Target, a DUF2147 domain-containing protein from Bacteroidota: MKILINLFGIGFILLFSHFYKTESSSVEGMWLTADKLSKIQIYEENGKYHGKIAWLKQPSVNGKPVLDTKNQDESLRNKPMLGLVLLKNFIAESKNTWRNGTIYDPRSGKTYDCILTLKNSNTLDVRGYIGKPIFGKSVTFTRE

Starting binder, a 112-residue nanobody: EVQLVESGGGLVQAGGSLRLSCVASGITLENDIVAWYRQPPGNERDWVATIKGDKTGYADSVKGRFTVSRDNAKNTLYLQMNSLEPEDTATYYCWDFDNAIWGQGTLVTVSS

Folding the sequences together gives this model.
């Protein structure tokens, strides 16, 4: 797939680049979680990177949306899991590493410090840790 | 069934010491990342200390006063708390990172 569109000088070439996303050298995009039960959309906002649940394999139970019921803030427990921002405030450290962010685990209501590392264009290492990175675990997300 | 059970909390005078225990059943702590957290009244749970294998780490507020350890034969995590201050008053929780499970907590009250 070619990027053939120049919107400012050659409309034909830039038009095709509008239809085809550049192969990402960044963490942005849609990522399937290791358990394959959700997809996380990672996006940039004001120089920081975040991630929200954009898709759930099972978004509803008995006709009701799955909610963030384990949240330690009682006022948030009635909010839907779909659309929940669980990756917050990451800052690019290098071409393949984002640091200083957090990951929220809705299964436990616990927030961890987190490092994101692109192993390649389609593989993201997500390391949640306590205190220091050595006290952590990694899971792998795969690009959609 | 998997559970963590904390004990050893109580009332202690400032400057005193307590030893907390967290006994695990249904899992083995030896190779897990296991941590102590505390929740002061009206506040969120704060990280206190972590152990992984022979490596330990501490929050700045407790460094030098608290020691985390593990007895693998008893499948038990400990927190030795020395030089206790009223600000150490909290419910203390054991957390197993590998199994994503909390204990029920043990209350520590430090009086001045």
């Amino acid at each position: 797939m070619k990027i053939l569109i120049n919107l400012f000088g050659i409309g034909f070439i830039l038009l095709f680049s509008h239809f085809y996303k550049t192969e990402s050298s960044s963490v942005e995009g849609m990522w399937l979680t290791a358990d394959k039960l959700s997809k996380i959309q990672i996006y940039e906002e004001n120089g920081k990177y975040h991630g929200k649940i954009a898709w759930l394999k099972q978004p509803s139970v008995n006709g009701k949306p799955v909610l963030d019921t384990k949240n330690q803030d009682e006022s948030l427990r009635n909010k839907p899991m779909l659309g929940l921002v669980l990756l917050k405030n990451f800052i690019a450290e290098s071409k393949n590493t984002w640091r200083n962010g957090t990951i929220y685990d809705p299964r436990s209501g616990k927030t961890y410090d987190c490092i994101l590392t692109l192993k390649n264009s389609n593989t993201l290492d997500v390391r949640g840790y306590i205190g220091k990175p050595i006290f952590g675990k990694s899971v792998t997300f795969t690009r959609e | 069934e998997v559970q963590l059970v904390e004990s050893g909390g109580g009332l202690v005078q400032a400057g005193g010491s307590l030893r907390l225990s967290c006994v695990a059943s249904g899992i083995t702590l030896e190779n897990d990342i296991v941590a102590w957290y505390r929740q002061p009244p009206g506040n969120e749970r704060d990280w206190v200390a972590t152990i992984k294998g022979d490596k330990t780490g501490y929050a700045d507020s407790v460094k030098g006063r608290f020691t985390v350890s593990r007895d693998n034969a008893k499948n038990t995590l400990y927190l030795q708390m020395n030089s206790l201050e009223p600000e150490d008053t909290a419910t203390y929780y054991c957390w197993d990172f590998d199994n994503a499970i909390w204990g029920q907590g043990t209350l520590v009250t430090v009086s001045s």

The site comprised target strand residues Lys110, Tyr112, Gly136 and Lys137 and a largely hydrophobic loop bearing Ile130, Ile134 and Phe135. The binder's CDR1 and CDR2 gathered around target Phe135, its CDR3 covered Tyr112, and its framework aromatics met Lys110 and Ile130. Residues are numbered sequentially along each chain, without an antibody scheme.

All structures and outcomes here are model predictions, not experimental results. Each round mutated the working design, the best binder up to that point, and only improvements were carried forward.

## Round 1: Gly57Met

The predicted binding outcome for Gly57Met, compared with the starting design, was a loss. The CDR2 glycine had only grazed target Phe135. The methionine variant could not be placed reliably on the target, so its contacts offered no explanation.

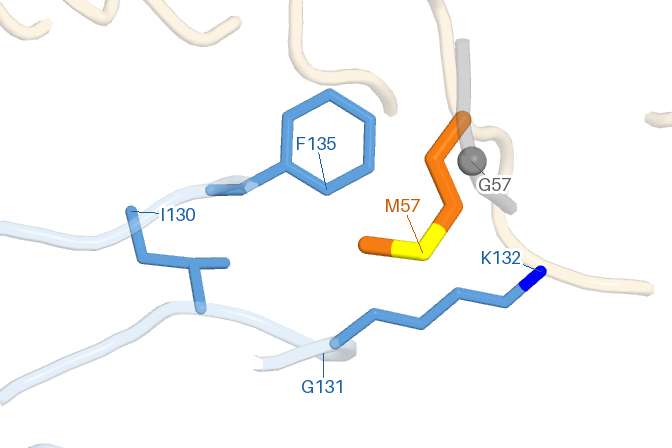
Gly57Met is shown with the old residue in gray, the new in orange, and target Ile130, Gly131, Lys132 and Phe135 in blue. Throughout, dashed lines are the polar contacts of just the one model drawn; the text goes by what most predictions agree on, which may be fewer bonds.

## Round 2: Ile33Leu

For Ile33Leu, the prediction was weaker binding. Ile33, in CDR1, had rested against target Phe135 and Gly136, whereas leucine yielded no dependable complex. The two residues are isomers, which suggested that shape mattered here.

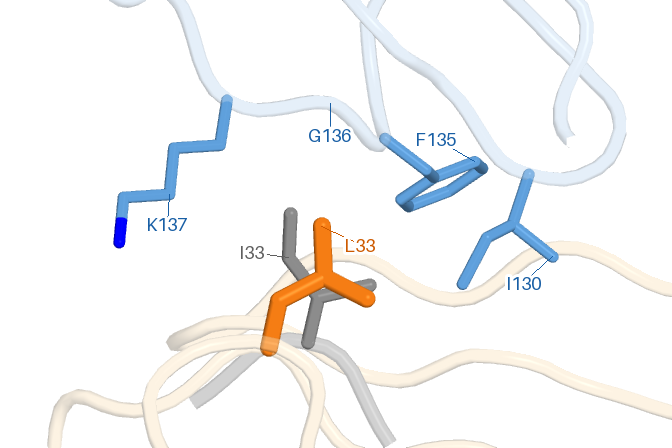
Ile33Leu is shown beside target Ile130, Phe135, Gly136 and Lys137.

## Round 3: Phe97Lys

Following Phe97Lys, the binder was expected to hold the target less tightly. The CDR3 ring had lain against target Tyr112, Ile130, Gly136 and Lys137; with lysine, the binding mode was uncertain. A positive charge probably suited neither the nonpolar surface nor nearby Lys137.

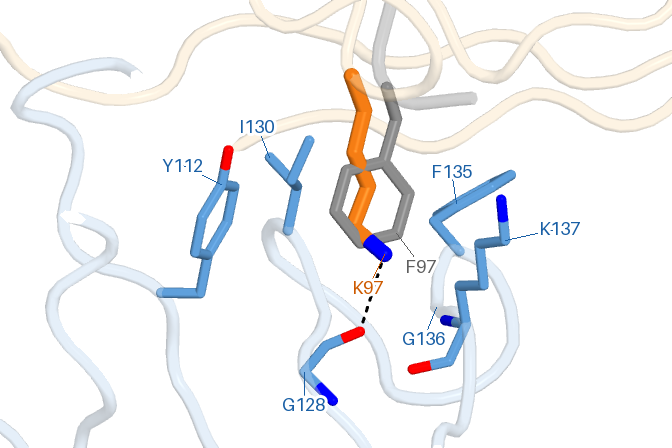
Phe97Lys appears with target Tyr112, Ile130, Gly136 and Lys137.

## Round 4: Trp95Phe

The modelled interaction benefited from Trp95Phe, which entered the working design. Tryptophan at this CDR3 position had contacted target Tyr112, while phenylalanine also reached Lys110 and Ile130. Binder Asp98 gained contact with target Lys137, and binder Trp102 formed a hydrogen bond to the backbone of target Ser108. The smaller ring may have let its neighbours settle closer.

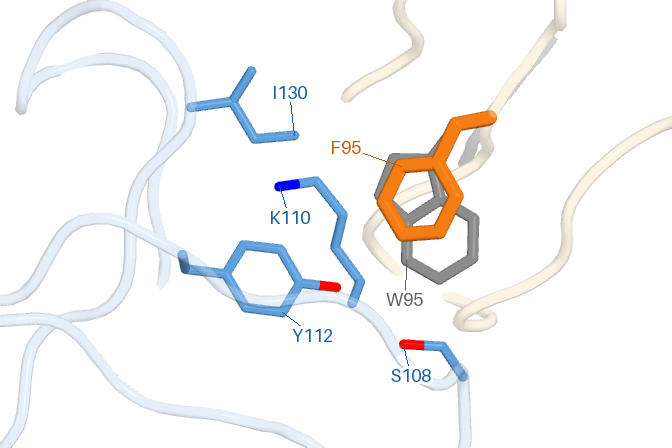
Trp95Phe is drawn with target Ser108, Lys110, Tyr112 and Ile130.

## Round 5: Ala35Glu

Ala35Glu was expected to lower affinity sharply. The CDR1 alanine had just brushed target Ile130, and the variant had no trustworthy placement. A longer, charged side chain was probably hard to accommodate beside that hydrophobic residue.

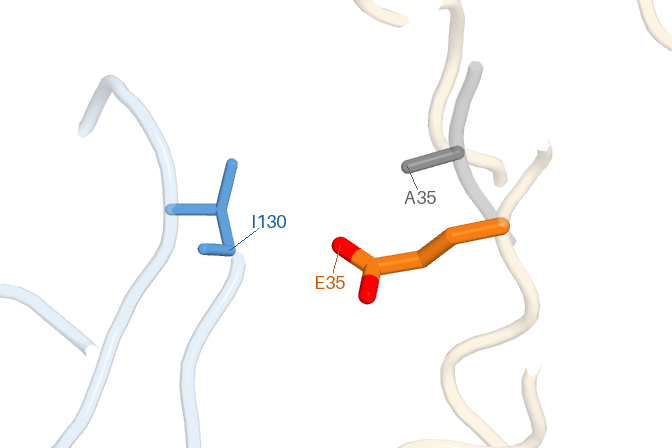
Ala35Glu is shown next to target Ile130.

## Round 6: Ala100Leu

Against the working design, Ala100Leu was a computed loss in binding. The CDR3 alanine had lightly touched target Asp105, Arg107 and Ser108, whereas leucine only skimmed Tyr112. Binder Tyr37 and Phe95 lost their packing against target Lys110, and binder Trp47 exchanged target Ile130 for Lys132. The added bulk apparently disturbed the interface for little return.

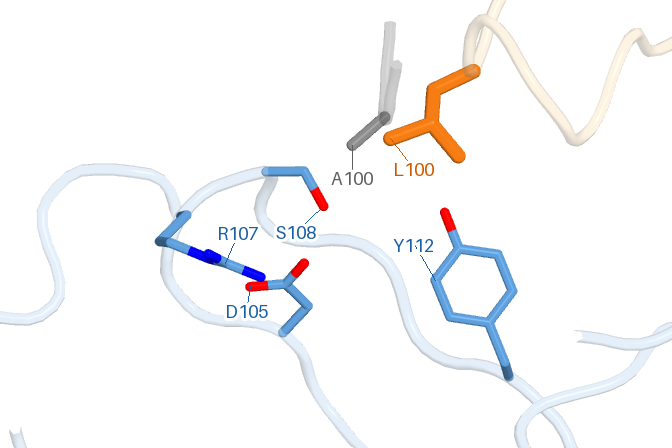
Ala100Leu appears with target Asp105, Arg107, Ser108 and Tyr112.

## Round 7: Phe97Met

For Phe97Met, the prediction was improved binding, and the mutation was kept alongside Trp95Phe. Methionine met the same target residues as phenylalanine (Tyr112, Ile130, Gly136 and Lys137), so the contacts alone did not explain the gain. A flexible, still nonpolar chain may have fitted that surface more closely.

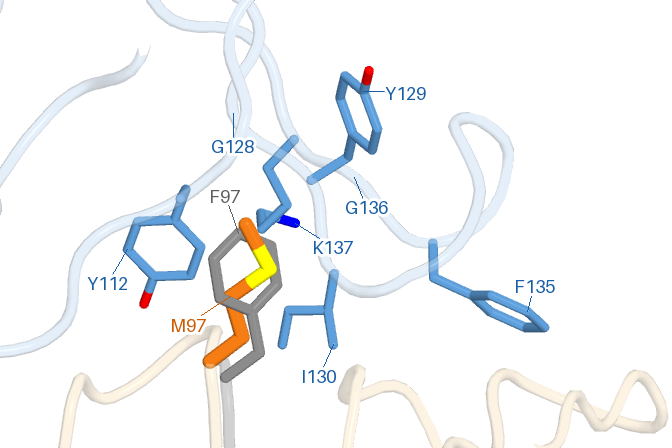
Phe97Met is drawn among target Tyr112, Ile130, Gly136 and Lys137.

## Round 8: Phe95Trp

Following Phe95Trp, the binder was predicted to bind about as tightly as the working design, which retained Phe95. Tryptophan kept contact with target Lys110 and Tyr112 but not Ser108 or Ile130, and binder Trp102 lost its hydrogen bond to target Ser108. Phenylalanine's earlier advantage may therefore have depended on the residue at binder position 97.

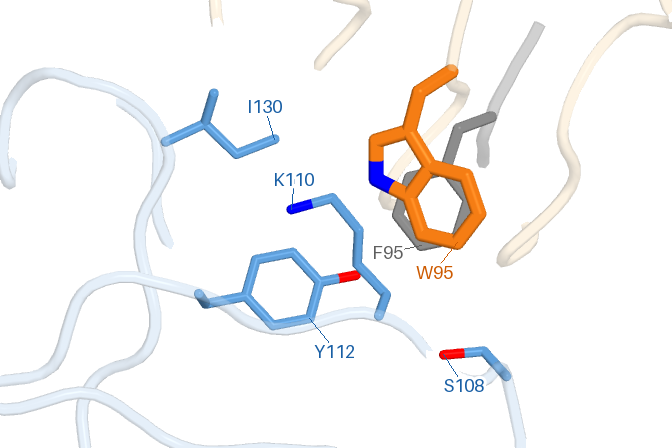
Phe95Trp is shown with target Ser108, Lys110, Tyr112 and Ile130.

## Round 9: Ile51His

Modelled binding was essentially unaffected by Ile51His, which was not kept. Neither residue at this CDR2 position engaged the target consistently. Binder Thr50 gained packing against target Ile130 and a hydrogen bond to its backbone, and binder Lys52 no longer lay near the like charge of target Arg107, but no net benefit followed.

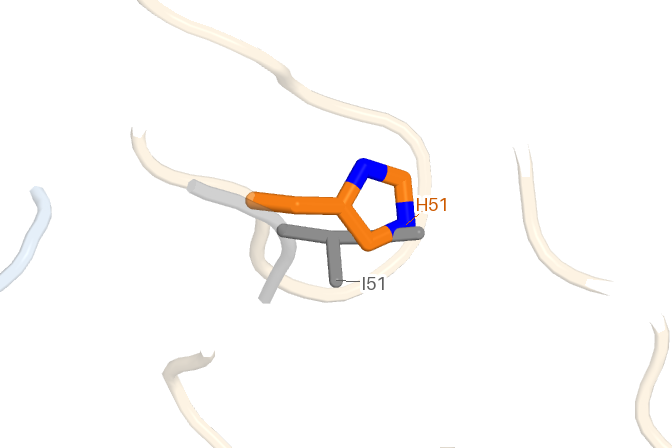
Ile51His is shown with no target residue near enough to draw.

## Round 10: Gly53Lys

Gly53Lys was expected to leave affinity roughly intact, and the working design stayed as it was. Neither glycine nor lysine made a lasting target contact from this CDR2 position, which probably explained the tolerance.

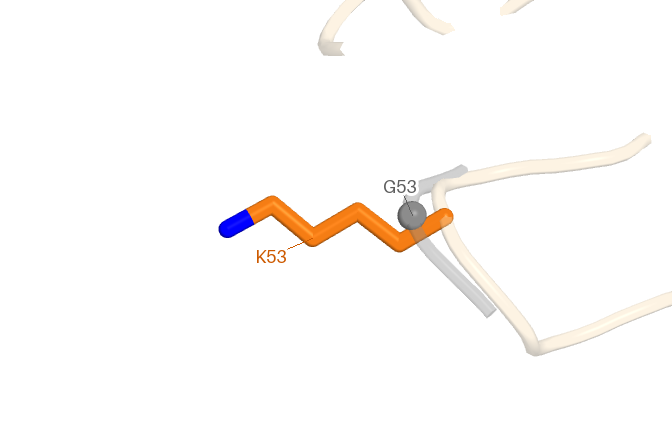
Gly53Lys appears without target residues, none being within drawing range.

## Round 11: Ile33Pro

The predicted binding outcome for Ile33Pro was a large loss. Proline gave up isoleucine's packing against target Phe135 and scarcely reached Gly136. Binder Asp98 lost its contact and salt bridge with target Lys137. A new hydrogen bond from binder Lys52 to the target Gly136 backbone evidently did not compensate.

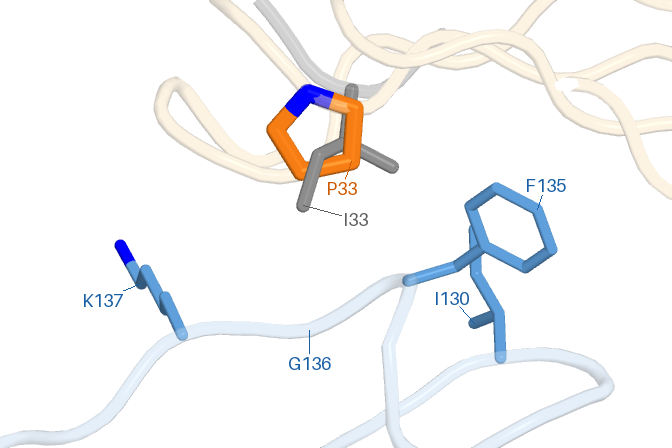
Ile33Pro is drawn beside target Ile130, Phe135, Gly136 and Lys137.

## Round 12: Gly57Trp

For Gly57Trp, computed binding weakened. The binder adopted a different pose, with tryptophan against target Glu28 and Gly29, whereas glycine had bordered Phe135. Together with the methionine result, this suggested that large hydrophobic residues fitted poorly here in the original arrangement.

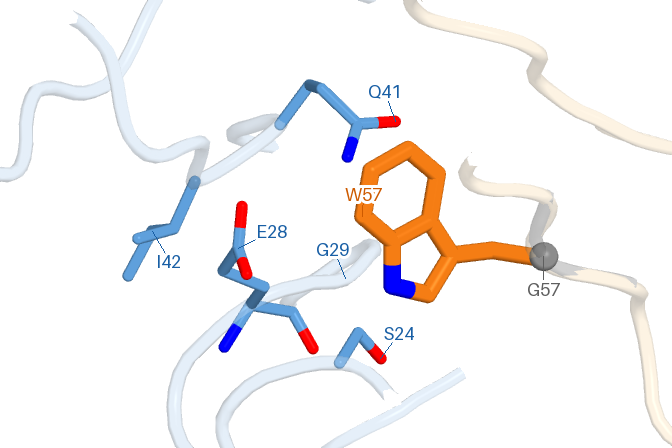
Gly57Trp is shown near target Glu28 and Gly29, with the old binder superimposed on the new pose.

## Round 13: Met97Pro

Following Met97Pro, the binder was expected to bind far less tightly. Proline retained contact with target Tyr112 and Ile130 but not Gly136 or Lys137. Hydrogen bonds from binder Tyr37 to target Lys110 and from binder Trp102 to target Ser108 also disappeared. The short, rigid residue probably covered less surface and distorted CDR3.

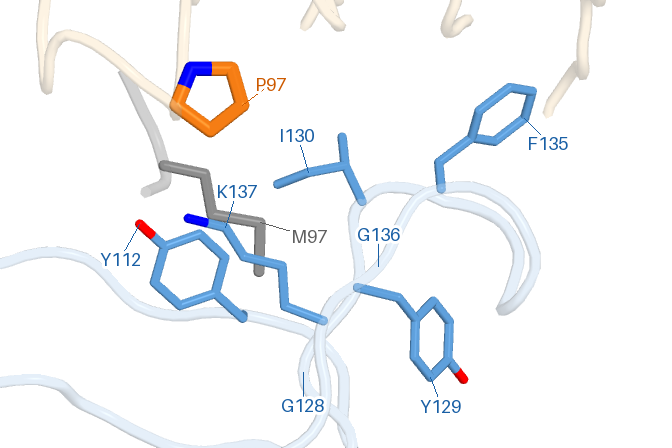
Met97Pro appears among target Tyr112, Ile130, Gly136 and Lys137.

## Round 14: Ile33Leu

The modelled interaction suffered greatly from Ile33Leu, now tested alongside Phe95 and Met97. Leucine still met target Phe135 and Gly136, but binder Asp98 lost its contact and salt bridge with target Lys137. Altered branching may have shifted the neighbouring loops, at a cost not offset by separating binder Lys52 from target Arg107.

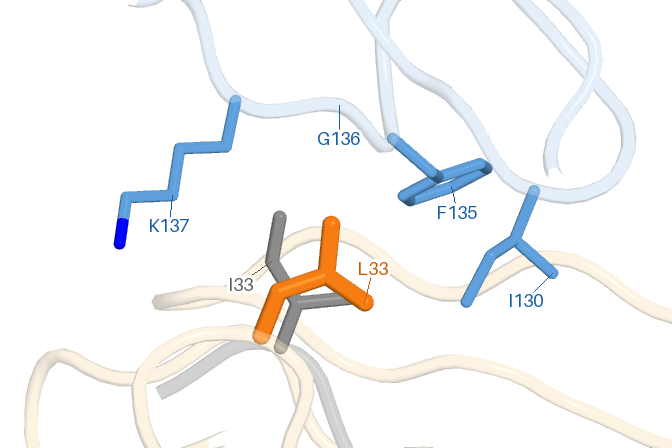
Ile33Leu is drawn with target Ile130, Phe135, Gly136 and Lys137.

## Round 15: Ile33Thr

Ile33Thr was expected to reduce affinity severely. Threonine kept contact with target Phe135 but not Gly136, and the changes elsewhere matched those in round 14, including the broken salt bridge. Threonine is branched like isoleucine but smaller and polar, so branching alone appeared insufficient.

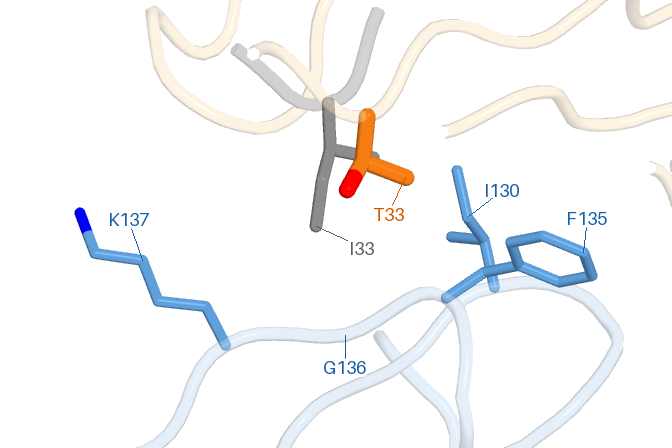
Ile33Thr is shown beside target Ile130, Phe135, Gly136 and Lys137.

## Round 16: Gly57Asp

The predicted binding outcome for Gly57Asp was a large gain, and Asp57 joined Phe95 and Met97 in the working design. Where glycine had hardly reached target Phe135, aspartate packed against both Phe135 and Lys132. Binder Trp47 lost contact with target Gly131, as did binder Phe95 with target Ile130. Unlike methionine or tryptophan, a compact acidic residue may have filled the gap while complementing the target lysine's charge, although no salt bridge was seen.

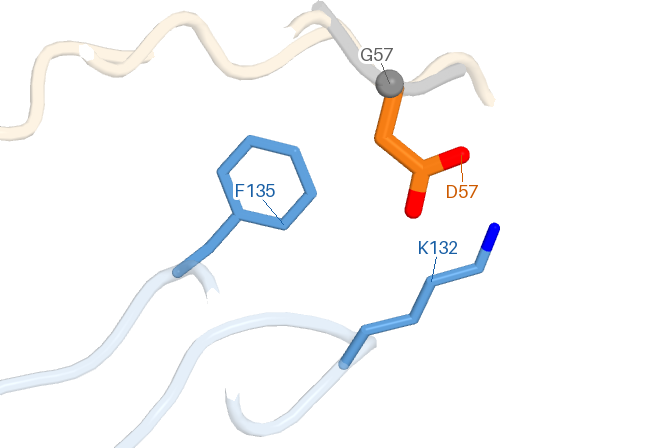
Gly57Asp appears with target Lys132 and Phe135.

## Round 17: Ile33Leu

For Ile33Leu in the presence of Asp57, the prediction was weaker binding. Leucine preserved the contacts with target Phe135 and Gly136, but binder Met97 lost target Ile130, and binder Lys52 moved its hydrogen bond from the backbone of target Ile134 to that of Gly136. The penalty again seemed to arise through neighbouring residues.

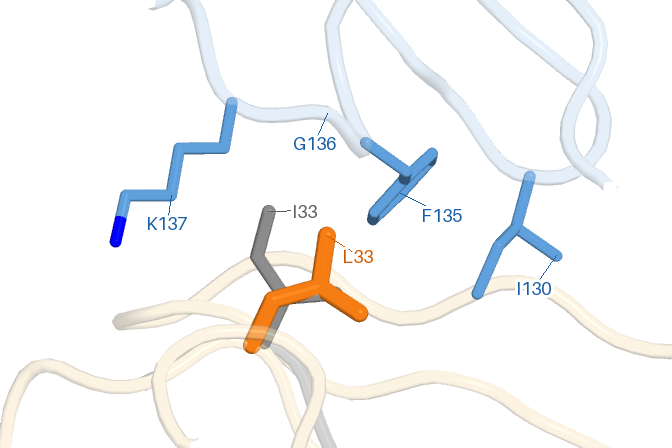
Ile33Leu is shown among target Ile130, Phe135, Gly136 and Lys137.

## Round 18: Ala100Lys

Following Ala100Lys, the binder was expected to hold the target far less tightly. Alanine had rested against target Arg107. Lysine kept that contact and formed a salt bridge with target Asp105, while binder Arg45 reached target Gln72. However, the new positive charge lay close to Arg107, and repulsion, perhaps with the size penalty suggested by leucine, probably outweighed these additions.

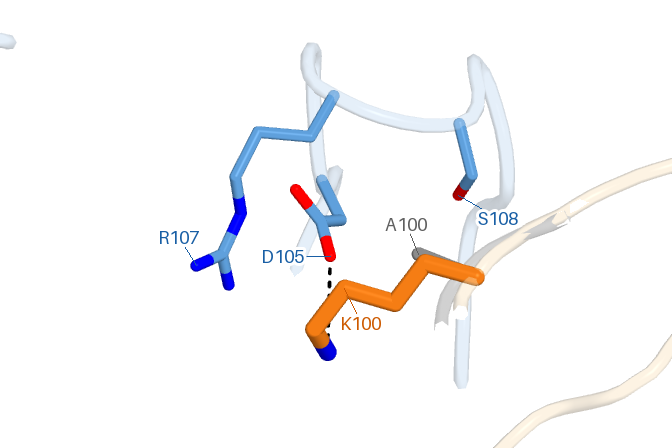
Ala100Lys is drawn with target Asp105, Arg107 and Ser108.

## Final design and target preferences

The best design was Gly57Asp + Trp95Phe + Phe97Met. It had a confidently modelled interface and was predicted to bind far better than the starting binder.

Final sequence: EVQLVESGGGLVQAGGSLRLSCVASGITLENDIVAWYRQPPGNERDWVATIKGDKTDYADSVKGRFTVSRDNAKNTLYLQMNSLEPEDTATYYCFDMDNAIWGQGTLVTVSS

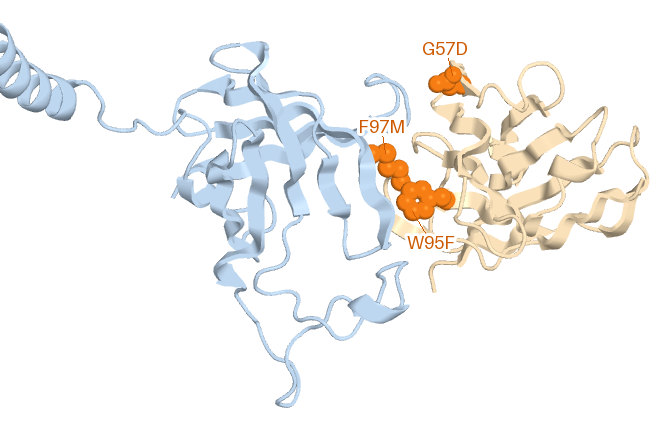
The whole final complex is shown with the target in pale blue, the binder in pale orange, and side chains that differ from the start as orange spheres.

Around target Phe135, the predictions favored isoleucine at binder position 33 and a compact acidic residue, aspartate, at 57, facing target Lys132. Over target Tyr112, they favored flexible, nonpolar methionine at binder position 97 and an aromatic ring at 95, where phenylalanine matched or bettered tryptophan. Beside target Arg107, they preferred the small alanine at binder position 100.

Binder Tyr37, Trp47, Thr50, Lys52, Lys55 and Trp102 supplied further contacts, and binder Asp98 formed a salt bridge with target Lys137, but none was tested by mutation. Binder positions 51 and 53 each tolerated the one change tried.

In the binder, the predictions disfavored even conservative replacement of Ile33, glutamate at 35, large hydrophobic residues at 57, lysine or proline at 97, and leucine or lysine at 100.